Designing an antibody against a lipocalin-like protein from Pedobacter

The surface covered by this antibody Fv was a stretch of strands and adjoining loops, rich in aspartate and glutamate, on a lipocalin-like domain-containing protein from Pedobacter. All structures and binding effects described here were computed, and none was tested by experiment.

Target sequence: MKKALLILFVAVASLTACKKDPEDKLQGRWNLTKAYFVESTNGTKTSEHNETYEKGDLYVVFDGNKISVYEDGELDDNGTFTATGNSITIKSNNGEEETNQLRWNSKKEFVITSEGTDVIGNTTYVYKSEMTFNKD

Starting antibody: VH: EVQLVQSGAEVKKPGESLKISCKGSGYTVDQFYLGWVRQMPGKGLEWMGIINPKYSAARYSPSFQGQVTISADKSISTAYLQWSSLKASDTAMYYCARLFQFYPGFAFWGQGTLVTVSS VL: DIQMTQSPSSLSASVGDRVTITCRASQSRRGNPNWYQQKPGKAPKLLIYAVYRLASGVPSRFSGSGSGTDFTLTISSLQPEDFATYYCQQGRISKSTFGQGTKVEVK

Structure prediction before any mutation:
Amino acid sequence: MKKALLILFVAVASLTACKKDPEDKLQGRWNLTKAYFVESTNGTKTSEHNETYEKGDLYVVFDGNKISVYEDGELDDNGTFTATGNSITIKSNNGEEETNQLRWNSKKEFVITSEGTDVIGNTTYVYKSEMTFNKD
Amino acid sequence: EVQLVQSGAEVKKPGESLKISCKGSGYTVDQFYLGWVRQMPGKGLEWMGIINPKYSAARYSPSFQGQVTISADKSISTAYLQWSSLKASDTAMYYCARLFQFYPGFAFWGQGTLVTVSS
Amino acid sequence: DIQMTQSPSSLSASVGDRVTITCRASQSRRGNPNWYQQKPGKAPKLLIYAVYRLASGVPSRFSGSGSGTDFTLTISSLQPEDFATYYCQQGRISKSTFGQGTKVEVK
């Protein structure tokens, strides 16, 4: 949950500015319903956990090319977005830009995945998340 | 190996401007958020805000929005905390700290910069 | 905004004691708290992140637990170097809050 718009460094090769089929599918309000987190240390999974959420706990609104993120009913962040069939790029109004993997489980369910790495001394930590959103 | 080195202590008068610095080394600076934490004399820690140095994109605690400016120059691996007009109530220790990867926790801390504002 | 309330605000203990510090978040869905130790005149030090994960170099006598709104830092057998002030912190990267602190003093 903590990293919906702060996801680091996933490169996505192409955006199609004139085609809006992926962006049209995203239109409307989507509730976060599940999050899955995995941590690995030096290539070995060291923890995983799932969180479940109720309608309204965290939701996103896609409106045209705009995205707004709400937590507990309060605006958390906003900006613009573009999407392909397998990625979403969000440009926050504060200047941050992130591209994340997007996959569709159905017309009413998509998943955002992210991965990050930190190296401290000789230890490599890998953090992965999958955040599942359902249409309101 | 990861180090955050802050500029030295400051003694200022009300109404003066100030910019203090935090230089990072031992890591790729534009890949990590850096935050500022205030500690008033004898008091607890206060989260002031963070910056993404890659985009110079700062976010502030509501208590500090409009009171300070957080900025960064990634070309010299340095973040800044700046006041346009200091008040006596700005007297405090100021820490910079690097976030732990993908968590809102501070894994590495600078040594602190003591700012004293008095007539 | 998440508010973090620590208890107690201070406690007196002897070397060897089991020490428990609690942190209560005002909202259960605002992330997983971290714990910091601060000694007089020093910068804070990360002890525990994501509720129960020990930071590198932190002794195993420190442990974290909890869920929902209630979280605990435990020192299983207090050592002389553990007399310090402890802070919990919770929130997300873009917005975070520290608890008010718990001072652990020599009895």

Residues marked HC or LC belong to the antibody's heavy or light chain, each numbered sequentially, and unmarked residues belong to the target. Each step altered the parent, the best design up to that point.

Step 1 made the replacements HC R59L, LC Y49F and LC G91V. HC R59 had formed salt bridges with D77 and E96, LC Y49 had grazed E39, and LC G91 had no stable contact. The mutations were predicted to compromise affinity, and the parent was kept. In a shifted pose, the leucine only brushed N94. Losing a positive charge between two carboxylates was the likeliest cost.

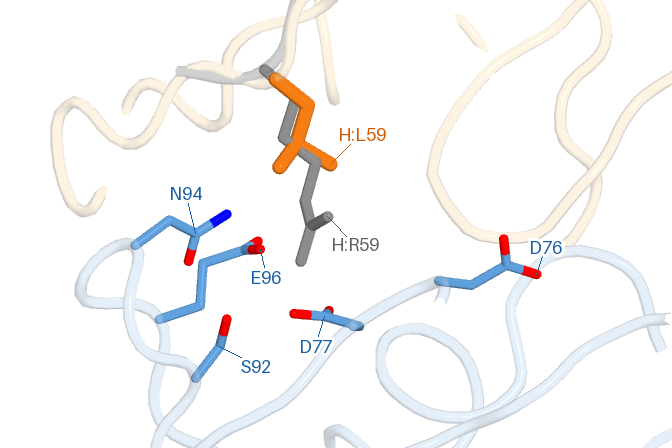
HC R59L near target D77 and E96, with the old side chain gray, the new one orange and target residues blue. Throughout, dashed lines are the polar contacts of just the one model drawn; only those that persist from model to model count as bonds in the text.

Step 2 combined HC Y33F, HC Q101N and LC R30F. HC Y33 had hydrogen-bonded to E96, HC Q101 to the T117 backbone, and LC R30 had paired with E71 and D72. Given these changes, the binder was expected to bind about as well, and the parent stayed. The bond to E96 and both salt bridges disappeared, but LC F30 lay against Y53, L58 and E71, and HC N101 added a bond to D118, perhaps in compensation.

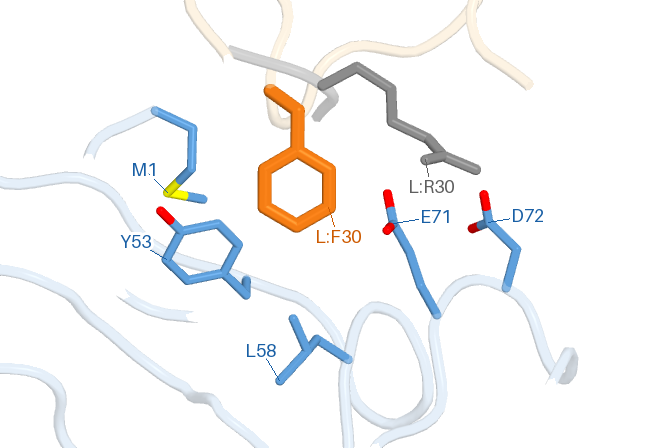
LC R30F with target Y53, L58, E71 and D72.

Step 3 introduced HC F32L and HC A58L, where the old residues had rested on D118 and skimmed N94, respectively. The modelled binder appeared to bind less tightly and was dropped. HC L32 scarcely reached D118 and HC L58 gained nothing, suggesting that leucine was a poor substitute for the broad ring.

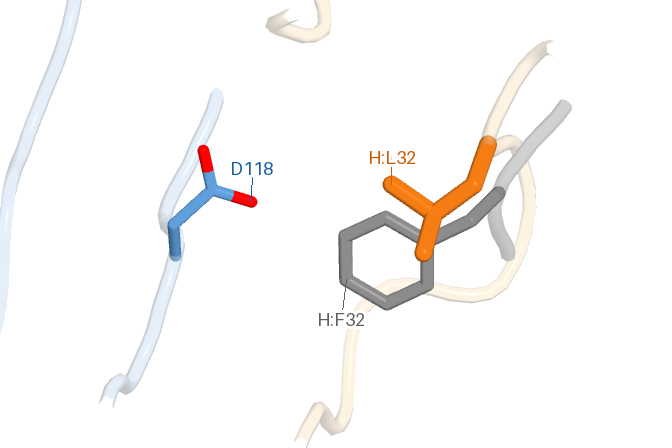
HC F32L beside target D118.

Step 4 brought HC K54V, HC A57Q and LC R53V. HC K54 had no lasting contact, HC A57 had sat against N94 and E96, and LC R53 had bonded to E39 and S47. Predicted association was strongly disfavored relative to the parent, which was retained. The complex could not be modelled reliably, so a lost salt bridge or crowding at HC 57 remained only conjectures.

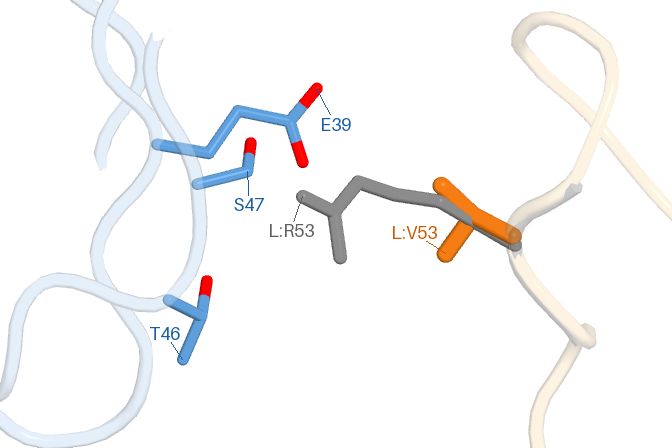
LC R53V, overlaid on the parent's pose, with target E39, T46 and S47.

Step 5 made HC S56D, LC N32R and LC A55L. Of the old residues, only LC N32 had reached the target, lightly touching H49 and E51. The mutations boosted predicted affinity, and this design became the parent. The pose shifted, with LC R32 forming a salt bridge to E51 and lying against F37 and H49, while LC L55 met I120. HC D56 made no stable contact. The new charge pair and hydrophobic contact plausibly both helped.

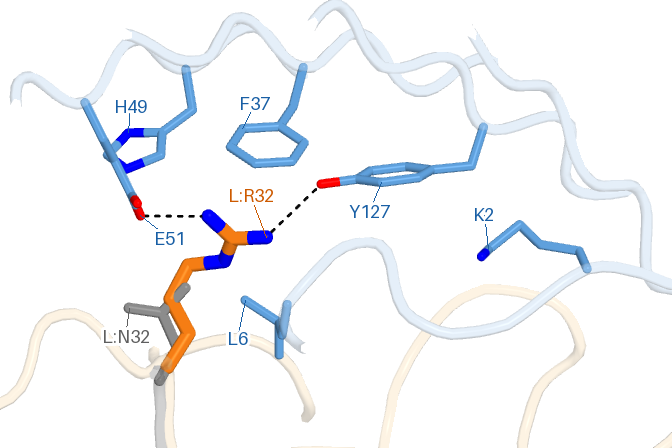
LC N32R with target F37, H49 and E51.

Step 6 paired HC Y55N with HC F102M. HC Y55 had covered G95, E96 and E97 and bonded to the E97 backbone, while HC F102 had leaned on Y127. So altered, the binder was expected to bind far worse, and neither change was kept. The pose moved, and methionine spread from E39 to Y127, but asparagine lost E97. The wider methionine contact apparently could not offset the missing rings.

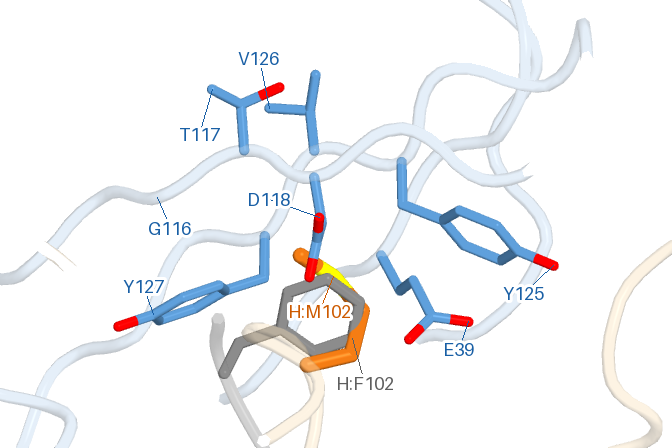
HC F102M with target E39, T117, Y125, V126 and Y127.

Step 7 tried HC Y55Q, again at the tyrosine over G95 to E97, with LC R30K and LC R53H. LC R30 had by then been touching T52 and Y53, and LC R53 was paired with E39. The variant appeared to bind less tightly in the model and was set aside. Glutamine kept the backbone bond but covered only E96, lysine lost contact, and histidine traded the salt bridge for hydrogen bonds. Any of these losses could have mattered.

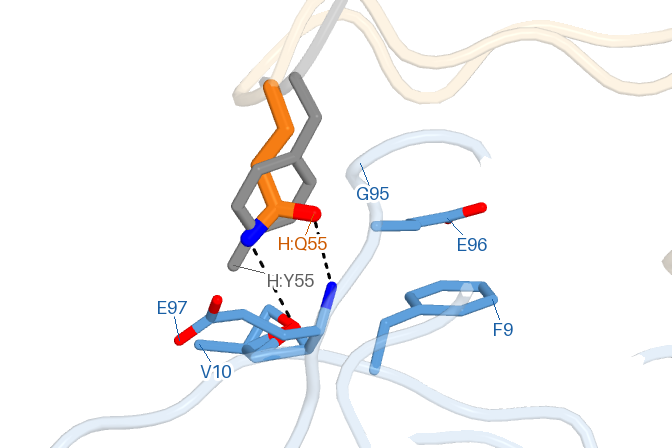
HC Y55Q with target G95, E96 and E97.

Step 8 combined HC R98K, HC F102V and LC S56G, whose predecessors had paired with D118, rested on Y127, and bonded to T123 and Y125, respectively. Computed association was disfavored, so the parent stood. In a shifted pose, lysine still paired with D118 and valine touched E39, Y125 and Y127. Glycine, lacking a hydroxyl, lost the T123 bond, one possible cause.

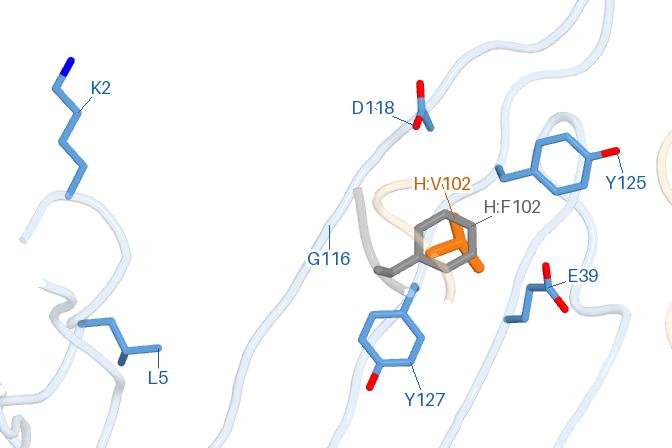
HC F102V with target E39, Y125 and Y127.

Step 9 introduced HC Y103S, HC P104E and LC S94L. HC Y103 had lain against Y127, HC P104 had no stable contact, and LC S94 had brushed I7 and D76. The mutations were predicted to leave affinity about unchanged and were not adopted. Serine bonded to the K2 backbone while the other two stayed clear of the target, suggesting some tolerance at these positions.

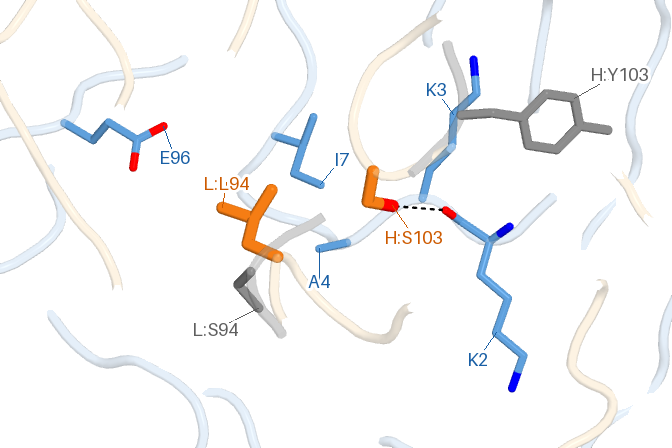
HC Y103S and LC S94L, with the parent overlaid on the new pose, near target K2, K3 and I7.

Step 10 made HC Q101K, HC F102G and LC I93K. HC Q101 had contacted M1 and G116 through D118, HC F102 had met Y127, and LC I93 had touched K3. With these replacements the binder was expected to bind better, and it became the parent. HC K101 kept the backbone bond to D118, glycine hardly reached Y127, and LC K93 had no stable partner. The contacts did not explain the gain, though added positive charge may have suited the acidic surface, or glycine may have eased the accompanying shift in pose.

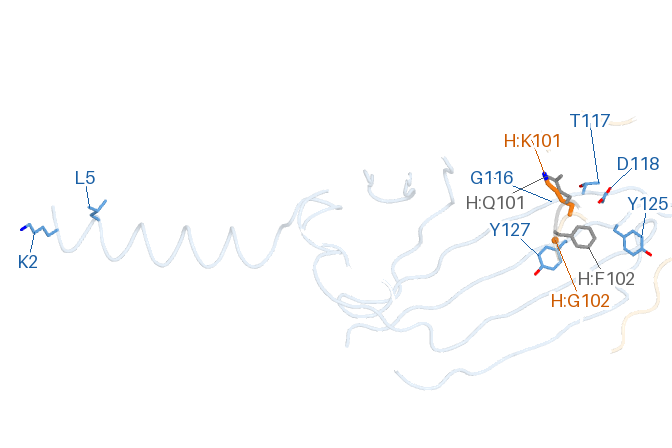
HC Q101K and HC F102G with target G116, T117, D118 and Y127.

Step 11 brought HC Y33F, LC R32K and LC R92G. The old residues had bonded to E96, paired with E51, and bridged E71 and D76, respectively. The modelled variant appeared to bind much less tightly and was discarded. All of those polar bonds vanished, although lysine still touched E51. Since HC Y33F had been tolerated in step 2, the lost arginines were the stronger suspects.

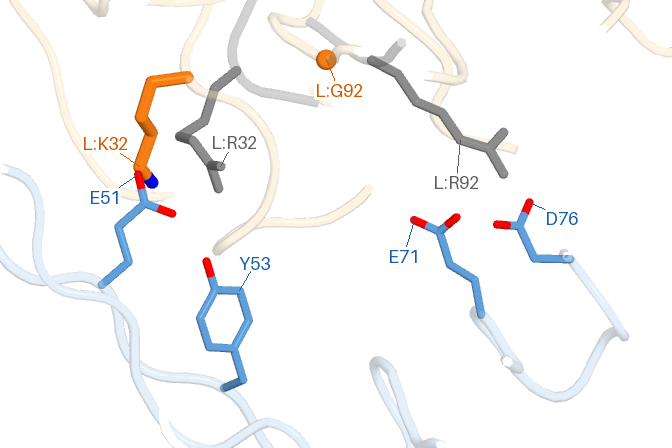
LC R32K and LC R92G with target E51, E71 and D76.

Step 12 paired HC P104F with LC S94N, at positions that had no stable contact in the parent. Predicted association was favored, and both were carried forward. Asparagine hydrogen-bonded to D76, which leucine could not do in step 9. HC F104 stayed off the target, but its neighbor HC Y103 gained a bond to E39, so either replacement may have contributed.

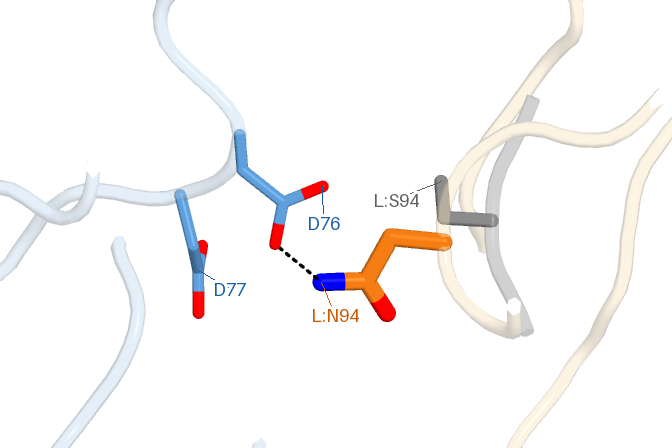
LC S94N with target D76 and D77.

Step 13 tried HC A58S and HC F108G. HC A58 had bonded to N94 through its backbone, and HC F108 had rested on I120. The mutations lowered predicted affinity, leaving the parent in place. Serine preserved the backbone bond, whereas glycine lost I120. HC A107 met I120 instead, but probably could not stand in for a large hydrophobic ring.

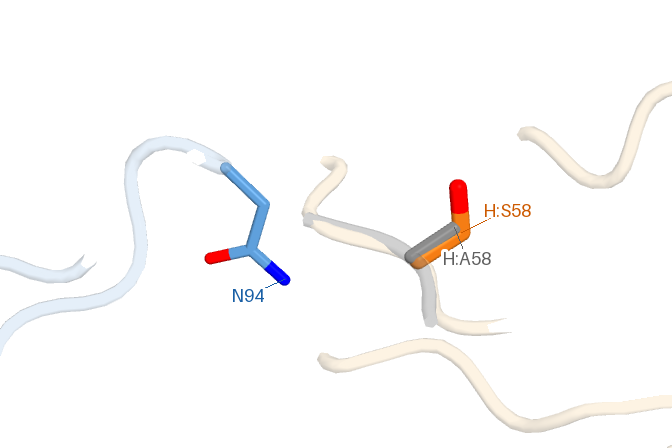
HC A58S beside target N94.

Step 14 combined HC N52T, HC Y55S and HC R98K. HC N52 had bonded to E96, HC Y55 had covered G95 to E97, and HC R98 had paired with D118. Thus changed, the binder was expected to bind far worse, and the parent remained. Threonine only grazed N94 and E96, serine moved to N94, and lysine this time lost the salt bridge. Two parts of the interface seemed to have loosened at once.

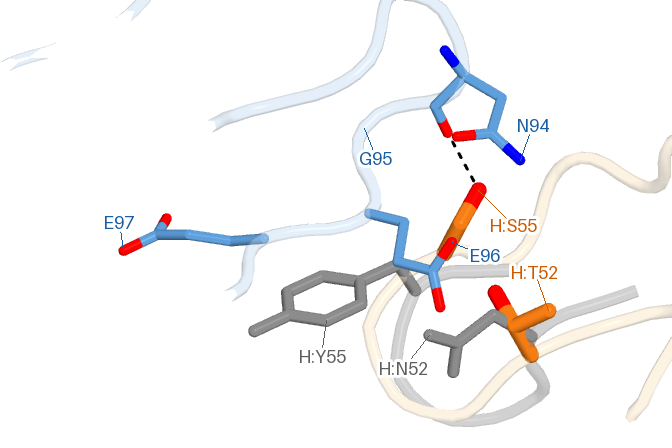
HC Y55S and HC N52T with target N94 through E97.

Step 15 introduced HC F108E, LC L55F and LC R92V. The first two positions had both contacted I120, and LC R92 had bridged E71 and D76. In the model the variant appeared to bind much less tightly, and it was not kept. None of the new residues held a contact. Glutamate was presumably ill matched to I120, phenylalanine may not have fitted where leucine did, and valine could not pair with carboxylates.

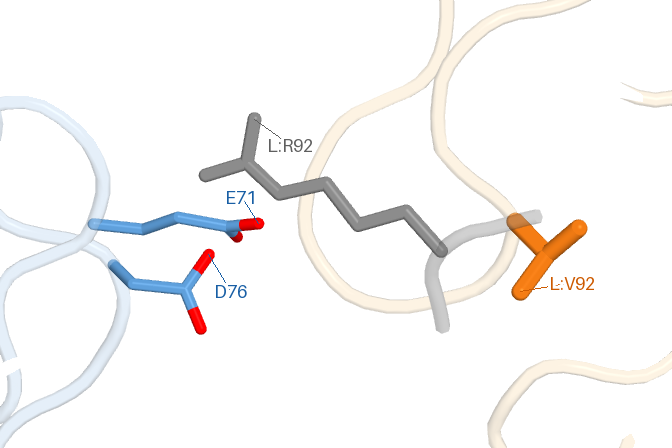
LC R92V with target E71 and D76.

Step 16 made HC R98Y, HC K101L and LC R30Y. HC R98 had paired with D118, HC K101 had touched D118 and Y127, and LC R30 no longer had a stable contact. Computed association was disfavored relative to the parent, which stayed. HC Y98 hydrogen-bonded to D118, leucine kept the backbone bond there, and LC Y30 bonded to D72. These neutral contacts probably did not make up for three lost positive charges.

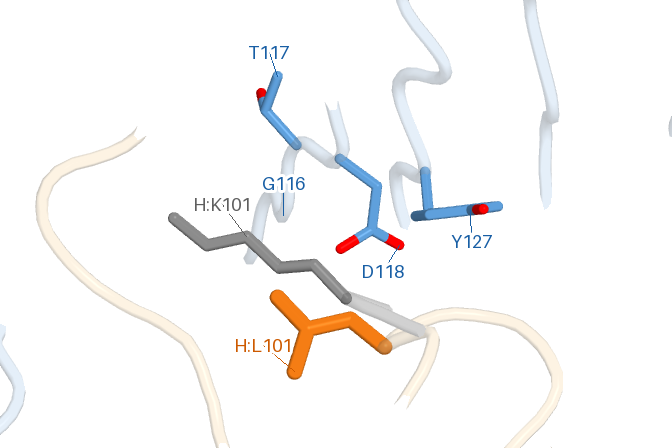
HC K101L with target G116, T117, D118 and Y127.

The best design was therefore that of step 12, carrying HC S56D, Q101K, F102G and P104F, and LC N32R, A55L, I93K and S94N. It had a confidently modelled interface and was predicted to bind far better than the starting antibody.

Final antibody: VH: EVQLVQSGAEVKKPGESLKISCKGSGYTVDQFYLGWVRQMPGKGLEWMGIINPKYDAARYSPSFQGQVTISADKSISTAYLQWSSLKASDTAMYYCARLFKGYFGFAFWGQGTLVTVSS VL: DIQMTQSPSSLSASVGDRVTITCRASQSRRGRPNWYQQKPGKAPKLLIYAVYRLLSGVPSRFSGSGSGTDFTLTISSLQPEDFATYYCQQGRKNKSTFGQGTKVEVK

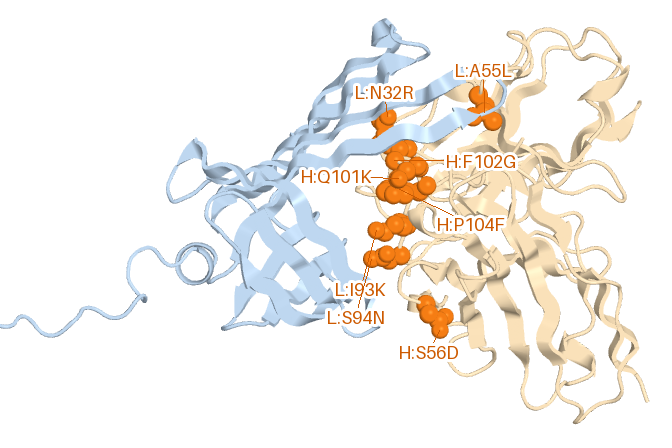
The final complex, with the target pale blue, the binder pale orange and side chains that differ from the start as orange spheres.

No replacement was tested alone, so the lessons rested on recurring patterns. The predictions favored arginines facing the target's carboxylates: HC R59 at D77 and E96, HC R98 at D118, LC R32 at E51, LC R53 at E39, and LC R92 at E71 and D76. They also favored aromatic rings at HC 55 over G95 to E97 and at HC 32 against D118, hydrophobic HC F108 and LC L55 around I120, and hydrogen-bonding side chains at HC N52, LC S56 and LC N94. HC 102 needed no ring when changed alongside the two new lysines, and LC 30 could lose its charge in at least one setting. The changes to avoid, by these predictions, were replacing the five paired arginines, even with lysine, shrinking HC Y55, and stripping hydrophobic cover from I120.